Client: The target is a pyruvate kinase C-terminal domain-containing protein from Apatococcus: MFAYHATTMANTVKSCLLVFSRKGNMPALMSHYRPDFPIYTFTEDVHVQRRMAMYHGVTALQIDFKPDAESTFDAAIEELKARGFLRGGQLVAIVQSGRDPIWRAASTHAIQVKRVPDDPVVQSSIDD

The starting nanobody, numbered sequentially, is: QVQLQESGGGLVQAGGSLRLSCAASGGISNLVYMAWFRQAPGKAREFAAGISLIVDFTDYEDSVKGRFTISRDNAKNTMYLQMNSLKPEDTAVYYCAAVELTGGTVTINRDNYDYWGKGTQVTVSS

In silico complex, binder last:
């Protein structure tokens, strides 16, 4: 384990940005290429994911987008938790691409804020 | 309970500058977004600028973009609005507003604010 994990742990109480985009037109929604907070970008297409992974400060992941936005947000959050990038109680800001809408009208000026769920059933399996 | 207190309003000549402050106090740990609204005489209150308390994310109404700058000081729990190149049509009562996350999710837009200040008058003379 190298210093990156120690720095990430010190920053885990801060929020991060989740961005959902089919075509990777992130620059239109991200006015800041070099933010001081983590950006996690999700797309369905592995080629788009690979292209987005080239941007500084961006972690790009491939997931399948579900028919409803909330289920997709939950799946993305659990994926980041599984990778150790998020933990319960953290706040995340969620932005959808305005030029490439998925679940909402393109002209909407809304962002969402969501608290990452705790894992309340730590002993759902009897293996401790 | 959250309390919002605006300050910095006053009278200023057209072309001048003014800086508004909004201090937040009380149970502020769940605030996630703050904004400035303004209400000109005889008009509905309208969104002017907003800022996320979670990431560096700002939003501006078109009529103020490039002239107004919203910012925050997390150590002082204070939001600011720097207003430059002021015009007589900027004359209004300016309100601070805030959004609280009390459940699992909140959508931030230009309508659903949980807390409001009492407002500060800005008057721009020609």
């Amino acid at each position: 384990m190298f210093a990156y994990h120690a720095t990430t742990m010190a920053n885990t109480v801060k929020s991060c940005l989740l961005v959902f985009s089919r075509k990777g037109n992130m620059p239109a929604l991200m006015s800041h290429y070099r933010p001081d907070f983590p950006i996690y970008t999700f797309t369905e297409d592995v080629h788009v994911q690979r292209r987005m992974a080239m941007y500084h400060g961006v972690t790009a992941l491939q997931i399948d987008f579900k028919p409803d936005a909330e289920s997709t947000f939950d799946a993305a959050i659990e994926e980041l938790k599984a990778r150790g990038f998020l933990r319960g109680g953290q706040l995340v800001a969620i932005v959808q691409s305005g030029r490439d809408p998925i679940w909402r009208a393109a002209s909407t000026h809304a962002i969402q804020v969501k608290r990452v769920p705790d894992d309340p059933v730590v002993q759902s399996s009897i293996d401790d | 309970q959250v309390q919002l207190q605006e300050s910095g309003g006053g009278l200023v000549q057209a072309g001048g500058s003014l800086r508004l402050s909004c201090a937040a106090s009380g149970g502020i740990s769940n605030l996630v977004y703050m904004a400035w609204f303004r209400q000109a005489p005889g008009k509905a209150r309208e969104f002017a600028a907003g800022i996320s308390l979670i990431v560096d994310f700002t939003d501006y109404e078109d009529s103020v973009k490039g002239r107004f700058t919203i910012s925050r000081d997390n150590a002082k729990n204070t939001m600011y609005l720097q207003m430059n190149s002021l015009k007589p049509e900027d004359t209004a009562v300016y309100y601070c507003a805030a959004v609280e996350l009390t459940g699992g999710t909140v959508t931030i837009n230009r309508d659903n604010y949980d807390y409001w200040g009492k407002g500060t008058q800005v008057t721009v003379s020609s």

Consultant: All structures and binding outcomes here are computational predictions, and none has been measured by experiment.

Client: What do T105L and T107Q do in the binder's CDR3?

Consultant: The variant ranks worse than the start. T105 and T107 originally hydrogen-bond to target K114 and Q112, respectively. Leucine has no polar group and glutamine reaches farther than threonine, but the variant's placement is too uncertain to separate their effects.

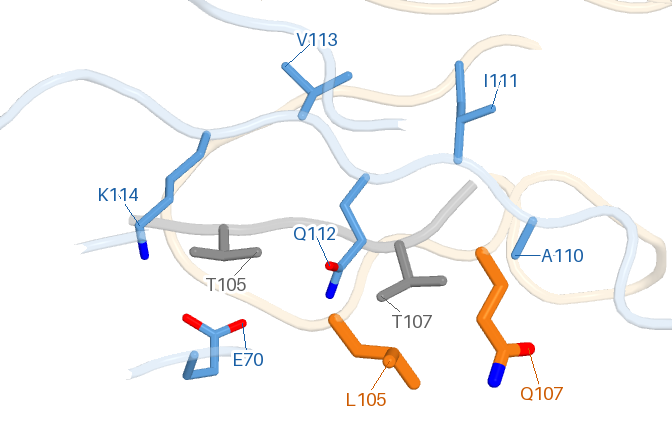
T105L and T107Q overlaid on the starting pose near target Q112 and K114, with old side chains gray, new ones orange and target residues blue. Only one of the repeated predictions is pictured each time, with dashes for its possible hydrogen bonds; the discussion ignores those that don't recur across predictions.

Client: And G104D with T105Y?

Consultant: Predicted binding is improved, making this the incumbent. Position 104 keeps its backbone hydrogen bond to target R115, while Y105 trades the bond to target K114 for packing against it and Q112. The binder shifts: its D59 engages target H109, its L101 meets target L91, and its T107 stops packing on target Q112. Neither mutation can be credited alone.

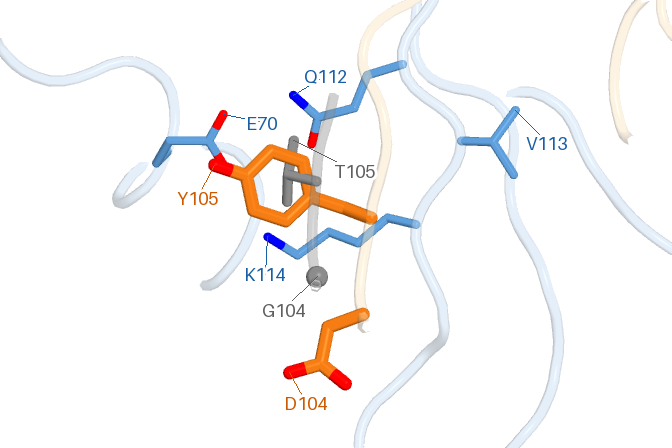
G104D and T105Y near target E70, Q112 and K114.

Client: What about D104A and V106L?

Consultant: Computed binding goes down sharply, and no reliable pose emerges. The incumbent's D104 and V106 bond through their backbones to target R115 and V113. Alanine and leucine could do likewise, so those contacts don't explain the drop.

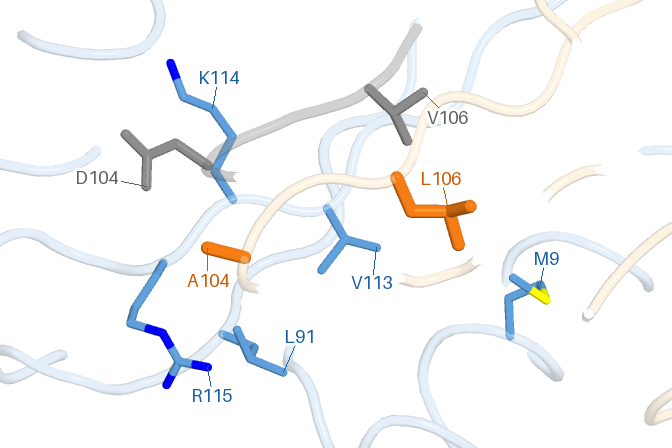
D104A and V106L near target V113, K114 and R115.

Client: How do L101V and Y105N fare?

Consultant: They rank far worse. L101 rests against target L91, and Y105 against target Q112 and K114. Both replacements are smaller and may cover less surface, though the models settle on no arrangement.

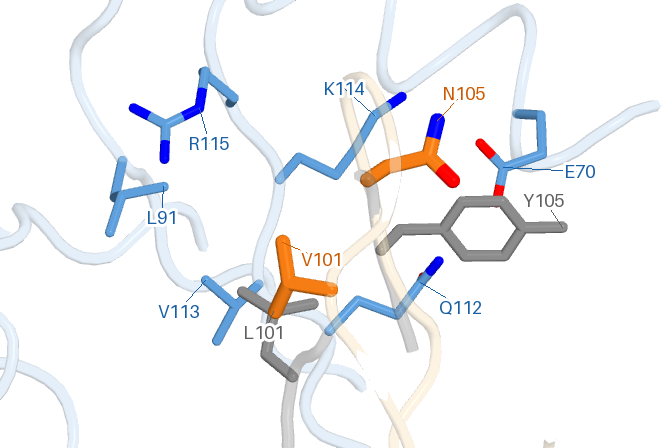
L101V and Y105N near target L91, Q112 and K114.

Client: What happens with V32M in CDR1?

Consultant: Predicted binding is greatly reduced. V32 sits against target V113, and methionine, though also hydrophobic, may be too long there. No dependable pose is available to check that.

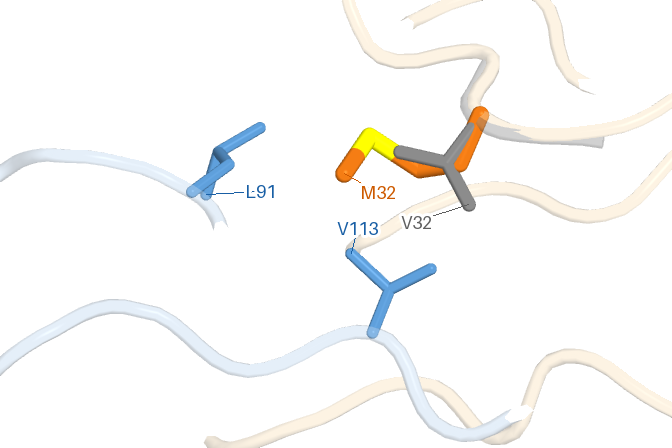
V32M overlaid on the incumbent's pose beside target L91 and V113.

Client: And T107Y together with I108K?

Consultant: That pair ranks far worse, with no clear docking position. T107 hydrogen-bonds to target Q112, while I108 both packs against target I111 and pairs with its backbone. A charged lysine plausibly suits that hydrophobic contact poorly, but the bulky tyrosine could also contribute.

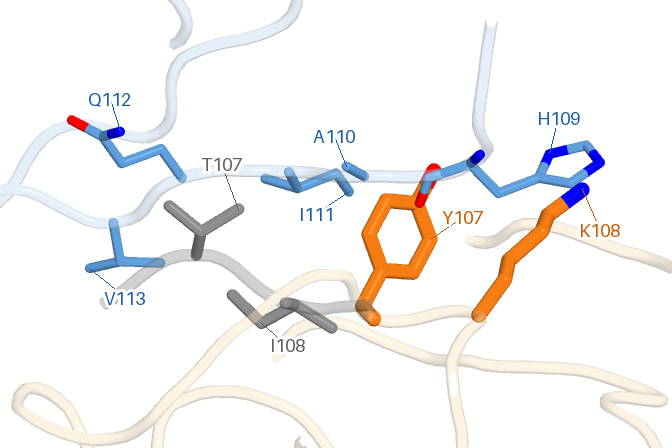
T107Y and I108K overlaid on the incumbent's pose near target I111 and Q112.

Client: What does T107M do alone?

Consultant: Computed binding goes down, and the pose becomes uncertain. Methionine lacks the hydroxyl that threonine offers target Q112, which suggests that hydrogen bond is useful.

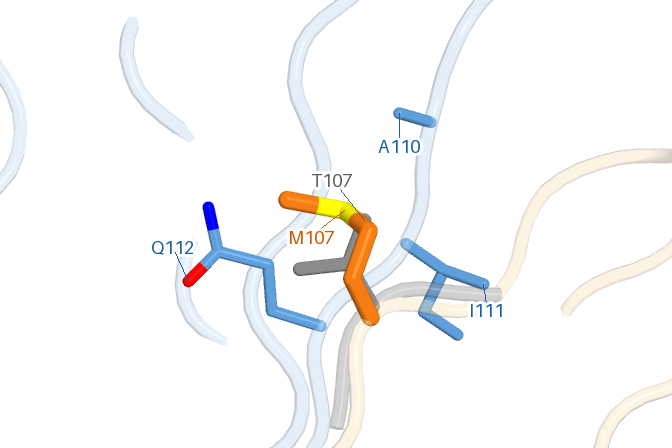
T107M near target A110, I111 and Q112.

Client: How about I54T in CDR2, with L101W?

Consultant: The variant ranks far below the incumbent and has no trustworthy pose. I54 lies on a mostly hydrophobic target patch of S15, L91, V92, A93 and V113. Threonine would bring polarity there, while tryptophan might crowd target L91, which L101 also touches.

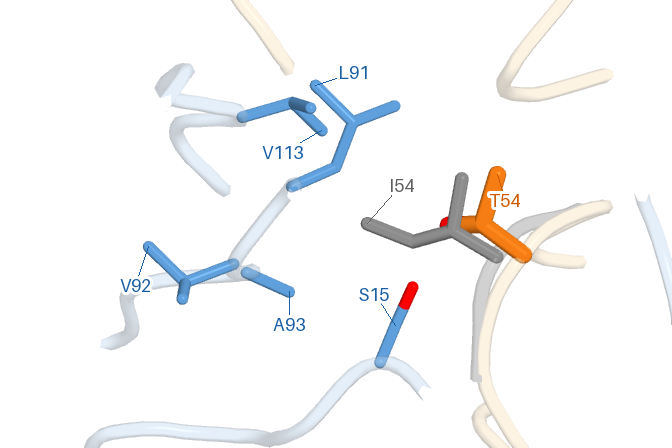
I54T overlaid on the incumbent's pose near target S15, L91, A93 and V113.

Client: And V106M with I108L?

Consultant: Predicted binding is reduced substantially, leaving the placement unresolved. V106 and I108 pair with the target's backbone at V113 and I111. Both are beta-branched, which favors an extended strand, so losing that shape may matter even with hydrophobic replacements.

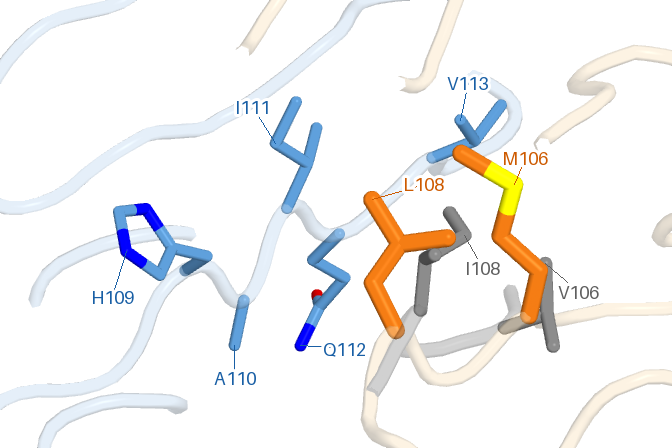
V106M and I108L overlaid on the incumbent's pose near target I111 and V113.

Client: What comes of N109R in CDR3?

Consultant: It ranks better and becomes the incumbent. Neither asparagine nor arginine touches the target consistently, so the effect is probably indirect. The binder shifts, its D56 packing against target F37 and its D59 losing the hydrogen bond to target H109.

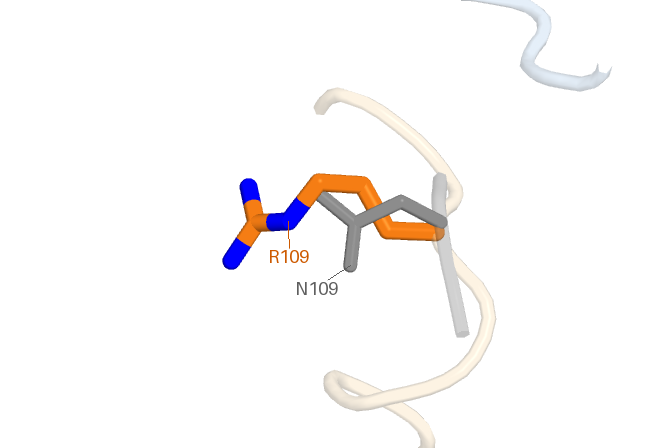
N109R, with no target residue close enough to be drawn.

Client: What about I108Y?

Consultant: Computed binding goes down steeply. Isoleucine supplies packing and a backbone bond at target I111, whereas tyrosine yields no convincing pose. Its flat, polar-tipped ring may fit that spot poorly.

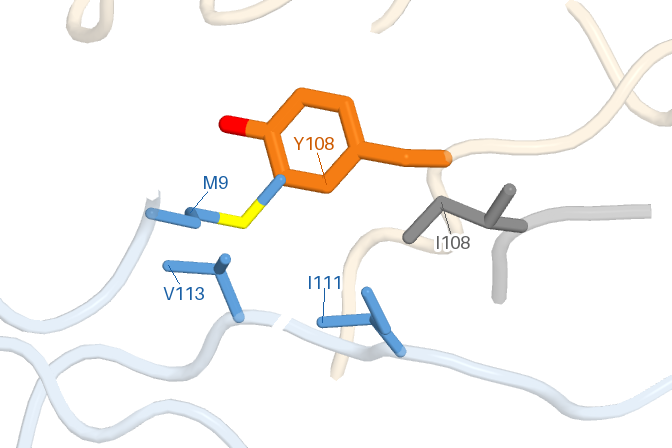
I108Y near target M9, I111 and V113.

Client: And two glycines, D56G and D104G?

Consultant: These rank worse. G56 gives up the packing on target F37, though G104 retains the backbone bond to target R115. As the pose moves, binder Y33 leaves target I111, and binder I54 and V55 leave target S15. Added flexibility in either loop could be responsible.

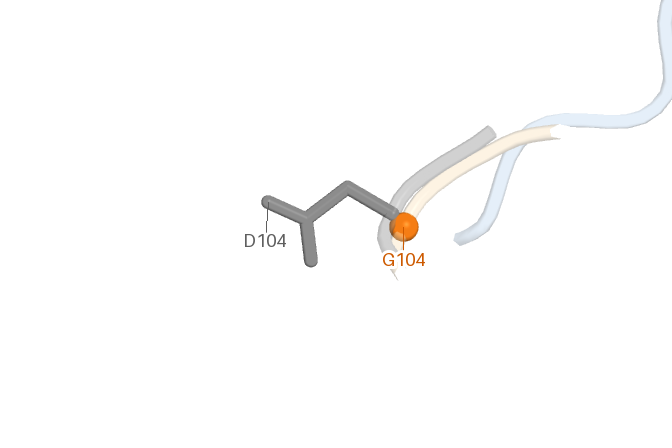
D104G, with no target residue close enough to be drawn.

Client: How does S52V in CDR2 do with Y105T?

Consultant: Predicted binding is improved, and the pair is carried forward. S52 only grazes target I111, while V52 lightly touches target A93, I111 and V113, a hydrophobic setting that should suit valine. The restored T105 loses tyrosine's contact with target E70 but packs against target Q112 and K114, hydrogen-bonding to the latter.

Elsewhere, binder D104 gains a salt bridge to target R115, and binder I54 and F57 reach target V92 and M26. Binder V55 and D56 lose their packing on target A93 and F37. The two mutations' contributions can't be separated.

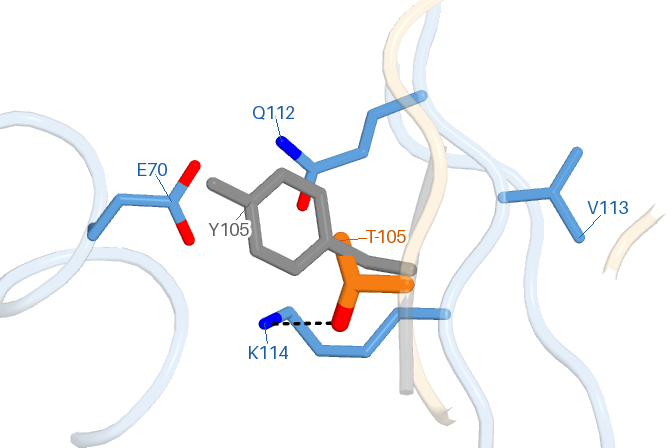
Y105T near target E70, Q112 and K114.

Client: What about L101V with T105N?

Consultant: The variant ranks worse. Position 101 is only lightly in contact either way. N105 abandons target K114 and hydrogen-bonds to target Q112, while binder T107 loses its own bond to that glutamine. The two may be competing for one partner.

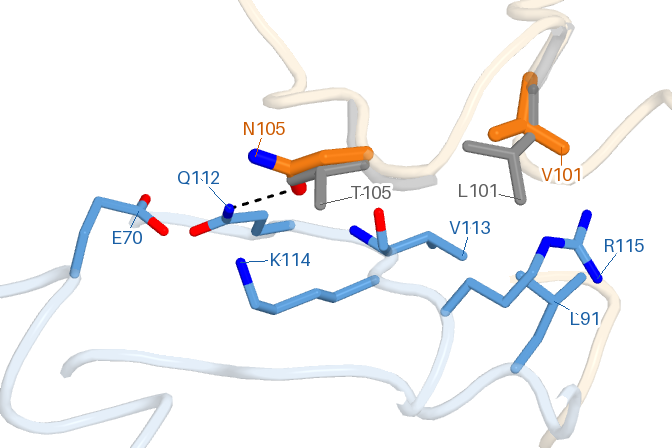
L101V and T105N near target L91, Q112 and K114.

Client: And Y33L in CDR1?

Consultant: Computed binding goes down. Y33 just brushes target I111, and leucine makes no lasting contact. The pose shifts and binder F57 loses target M26, so the tyrosine may help position its neighbors.

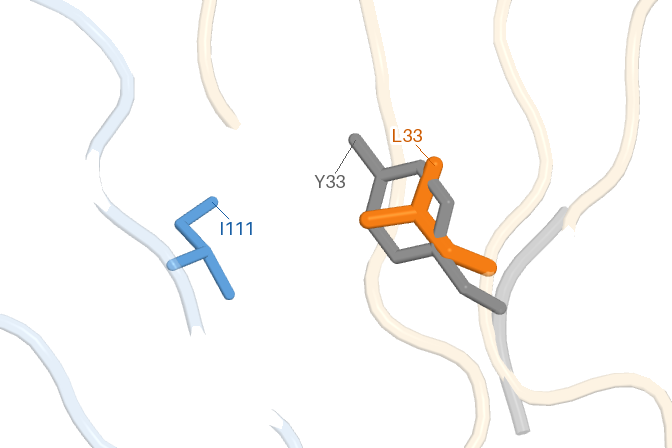
Y33L near target I111.

Client: What do D59Q and T107R do?

Consultant: Predicted binding is essentially unchanged, so the incumbent stays. Where D59 only skims the target, Q59 bonds to the backbone of target H109 and packs against target I111. R107 keeps the hydrogen bond to target Q112, packs against it and adds a salt bridge to target E70. Binder T105, however, swaps its bond to target K114 for bonds to target Q112 and the V113 backbone. New contacts need not bring a net gain.

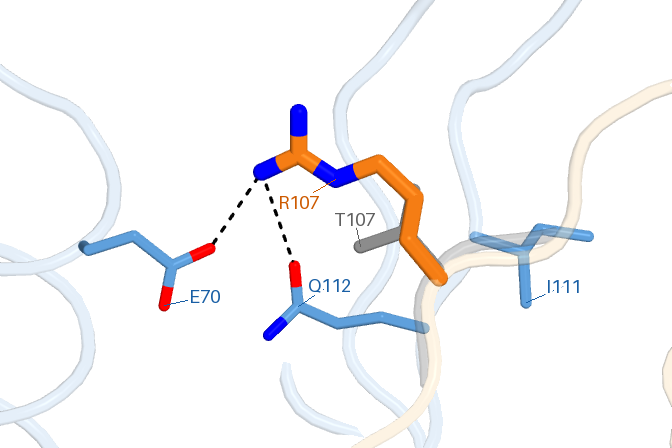
T107R near target E70, I111 and Q112.

Client: What happens with I108P?

Consultant: It ranks far worse. Proline has no backbone NH to donate, and the backbone bond to target I111 disappears along with most of the packing. The binder moves, and its D104 loses the salt bridge to target R115.

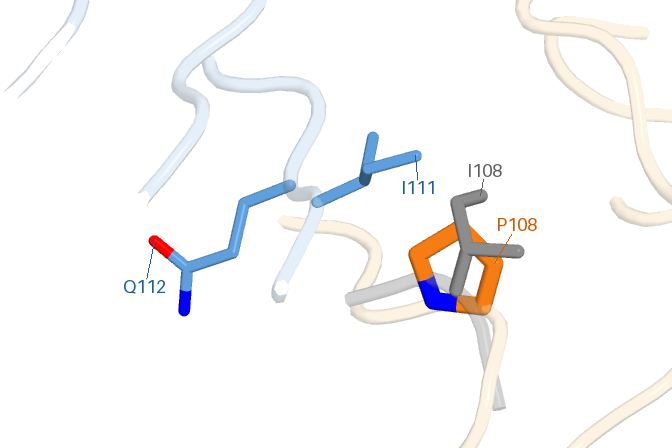
I108P near target I111 and Q112.

Client: And I108W?

Consultant: Predicted binding is reduced, although tryptophan keeps both the backbone bond and the packing at target I111. The pose shifts, seemingly to accommodate the ring. Binder Y33 gains target V113 and binder I54 bonds to target S15, but binder V55 loses target S15 and C16, and binder F57 loses target M26.

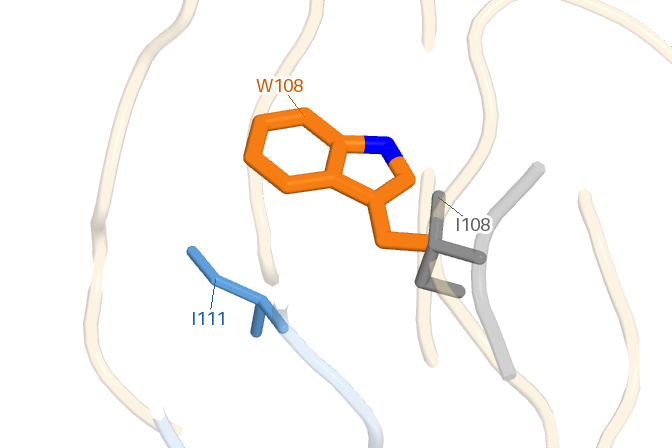
I108W beside target I111.

Client: Which design comes out best overall?

Consultant: The one carrying S52V, G104D and N109R, with threonine back at 105. It ranks far better than the start, and its predicted interface is moderately confident.

Its sequence is: QVQLQESGGGLVQAGGSLRLSCAASGGISNLVYMAWFRQAPGKAREFAAGIVLIVDFTDYEDSVKGRFTISRDNAKNTMYLQMNSLKPEDTAVYYCAAVELTGDTVTIRRDNYDYWGKGTQVTVSS

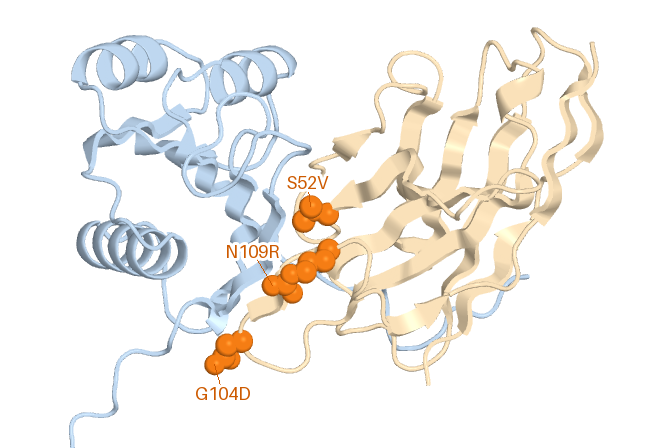
The final complex, with the target pale blue, the binder pale orange and side chains that differ from the start as orange spheres.

Client: What does this target want from a binder?

Consultant: The predictions favor an extended CDR3 whose D104, V106 and I108 pair with the target's backbone at R115, V113 and I111. Isoleucine is preferred at 108, where every variant with a replacement ranks worse. The acid at binder 104 complements target R115, and threonines at binder 105 and 107 hydrogen-bond to target K114 and Q112. Arginine at 107 is tolerated alongside D59Q, and arginine at binder 109 helps without steady contact.

The other loops supply hydrophobic packing: binder V32 on target V113, binder I54 on target L91, V92 and A93, binder V55 on target C16 and F37, and binder F57 on target M26, M30, V95 and I111. The models also favor keeping binder Y33, and avoiding proline or large rings at binder 108 and methionine at binder 32 or 107.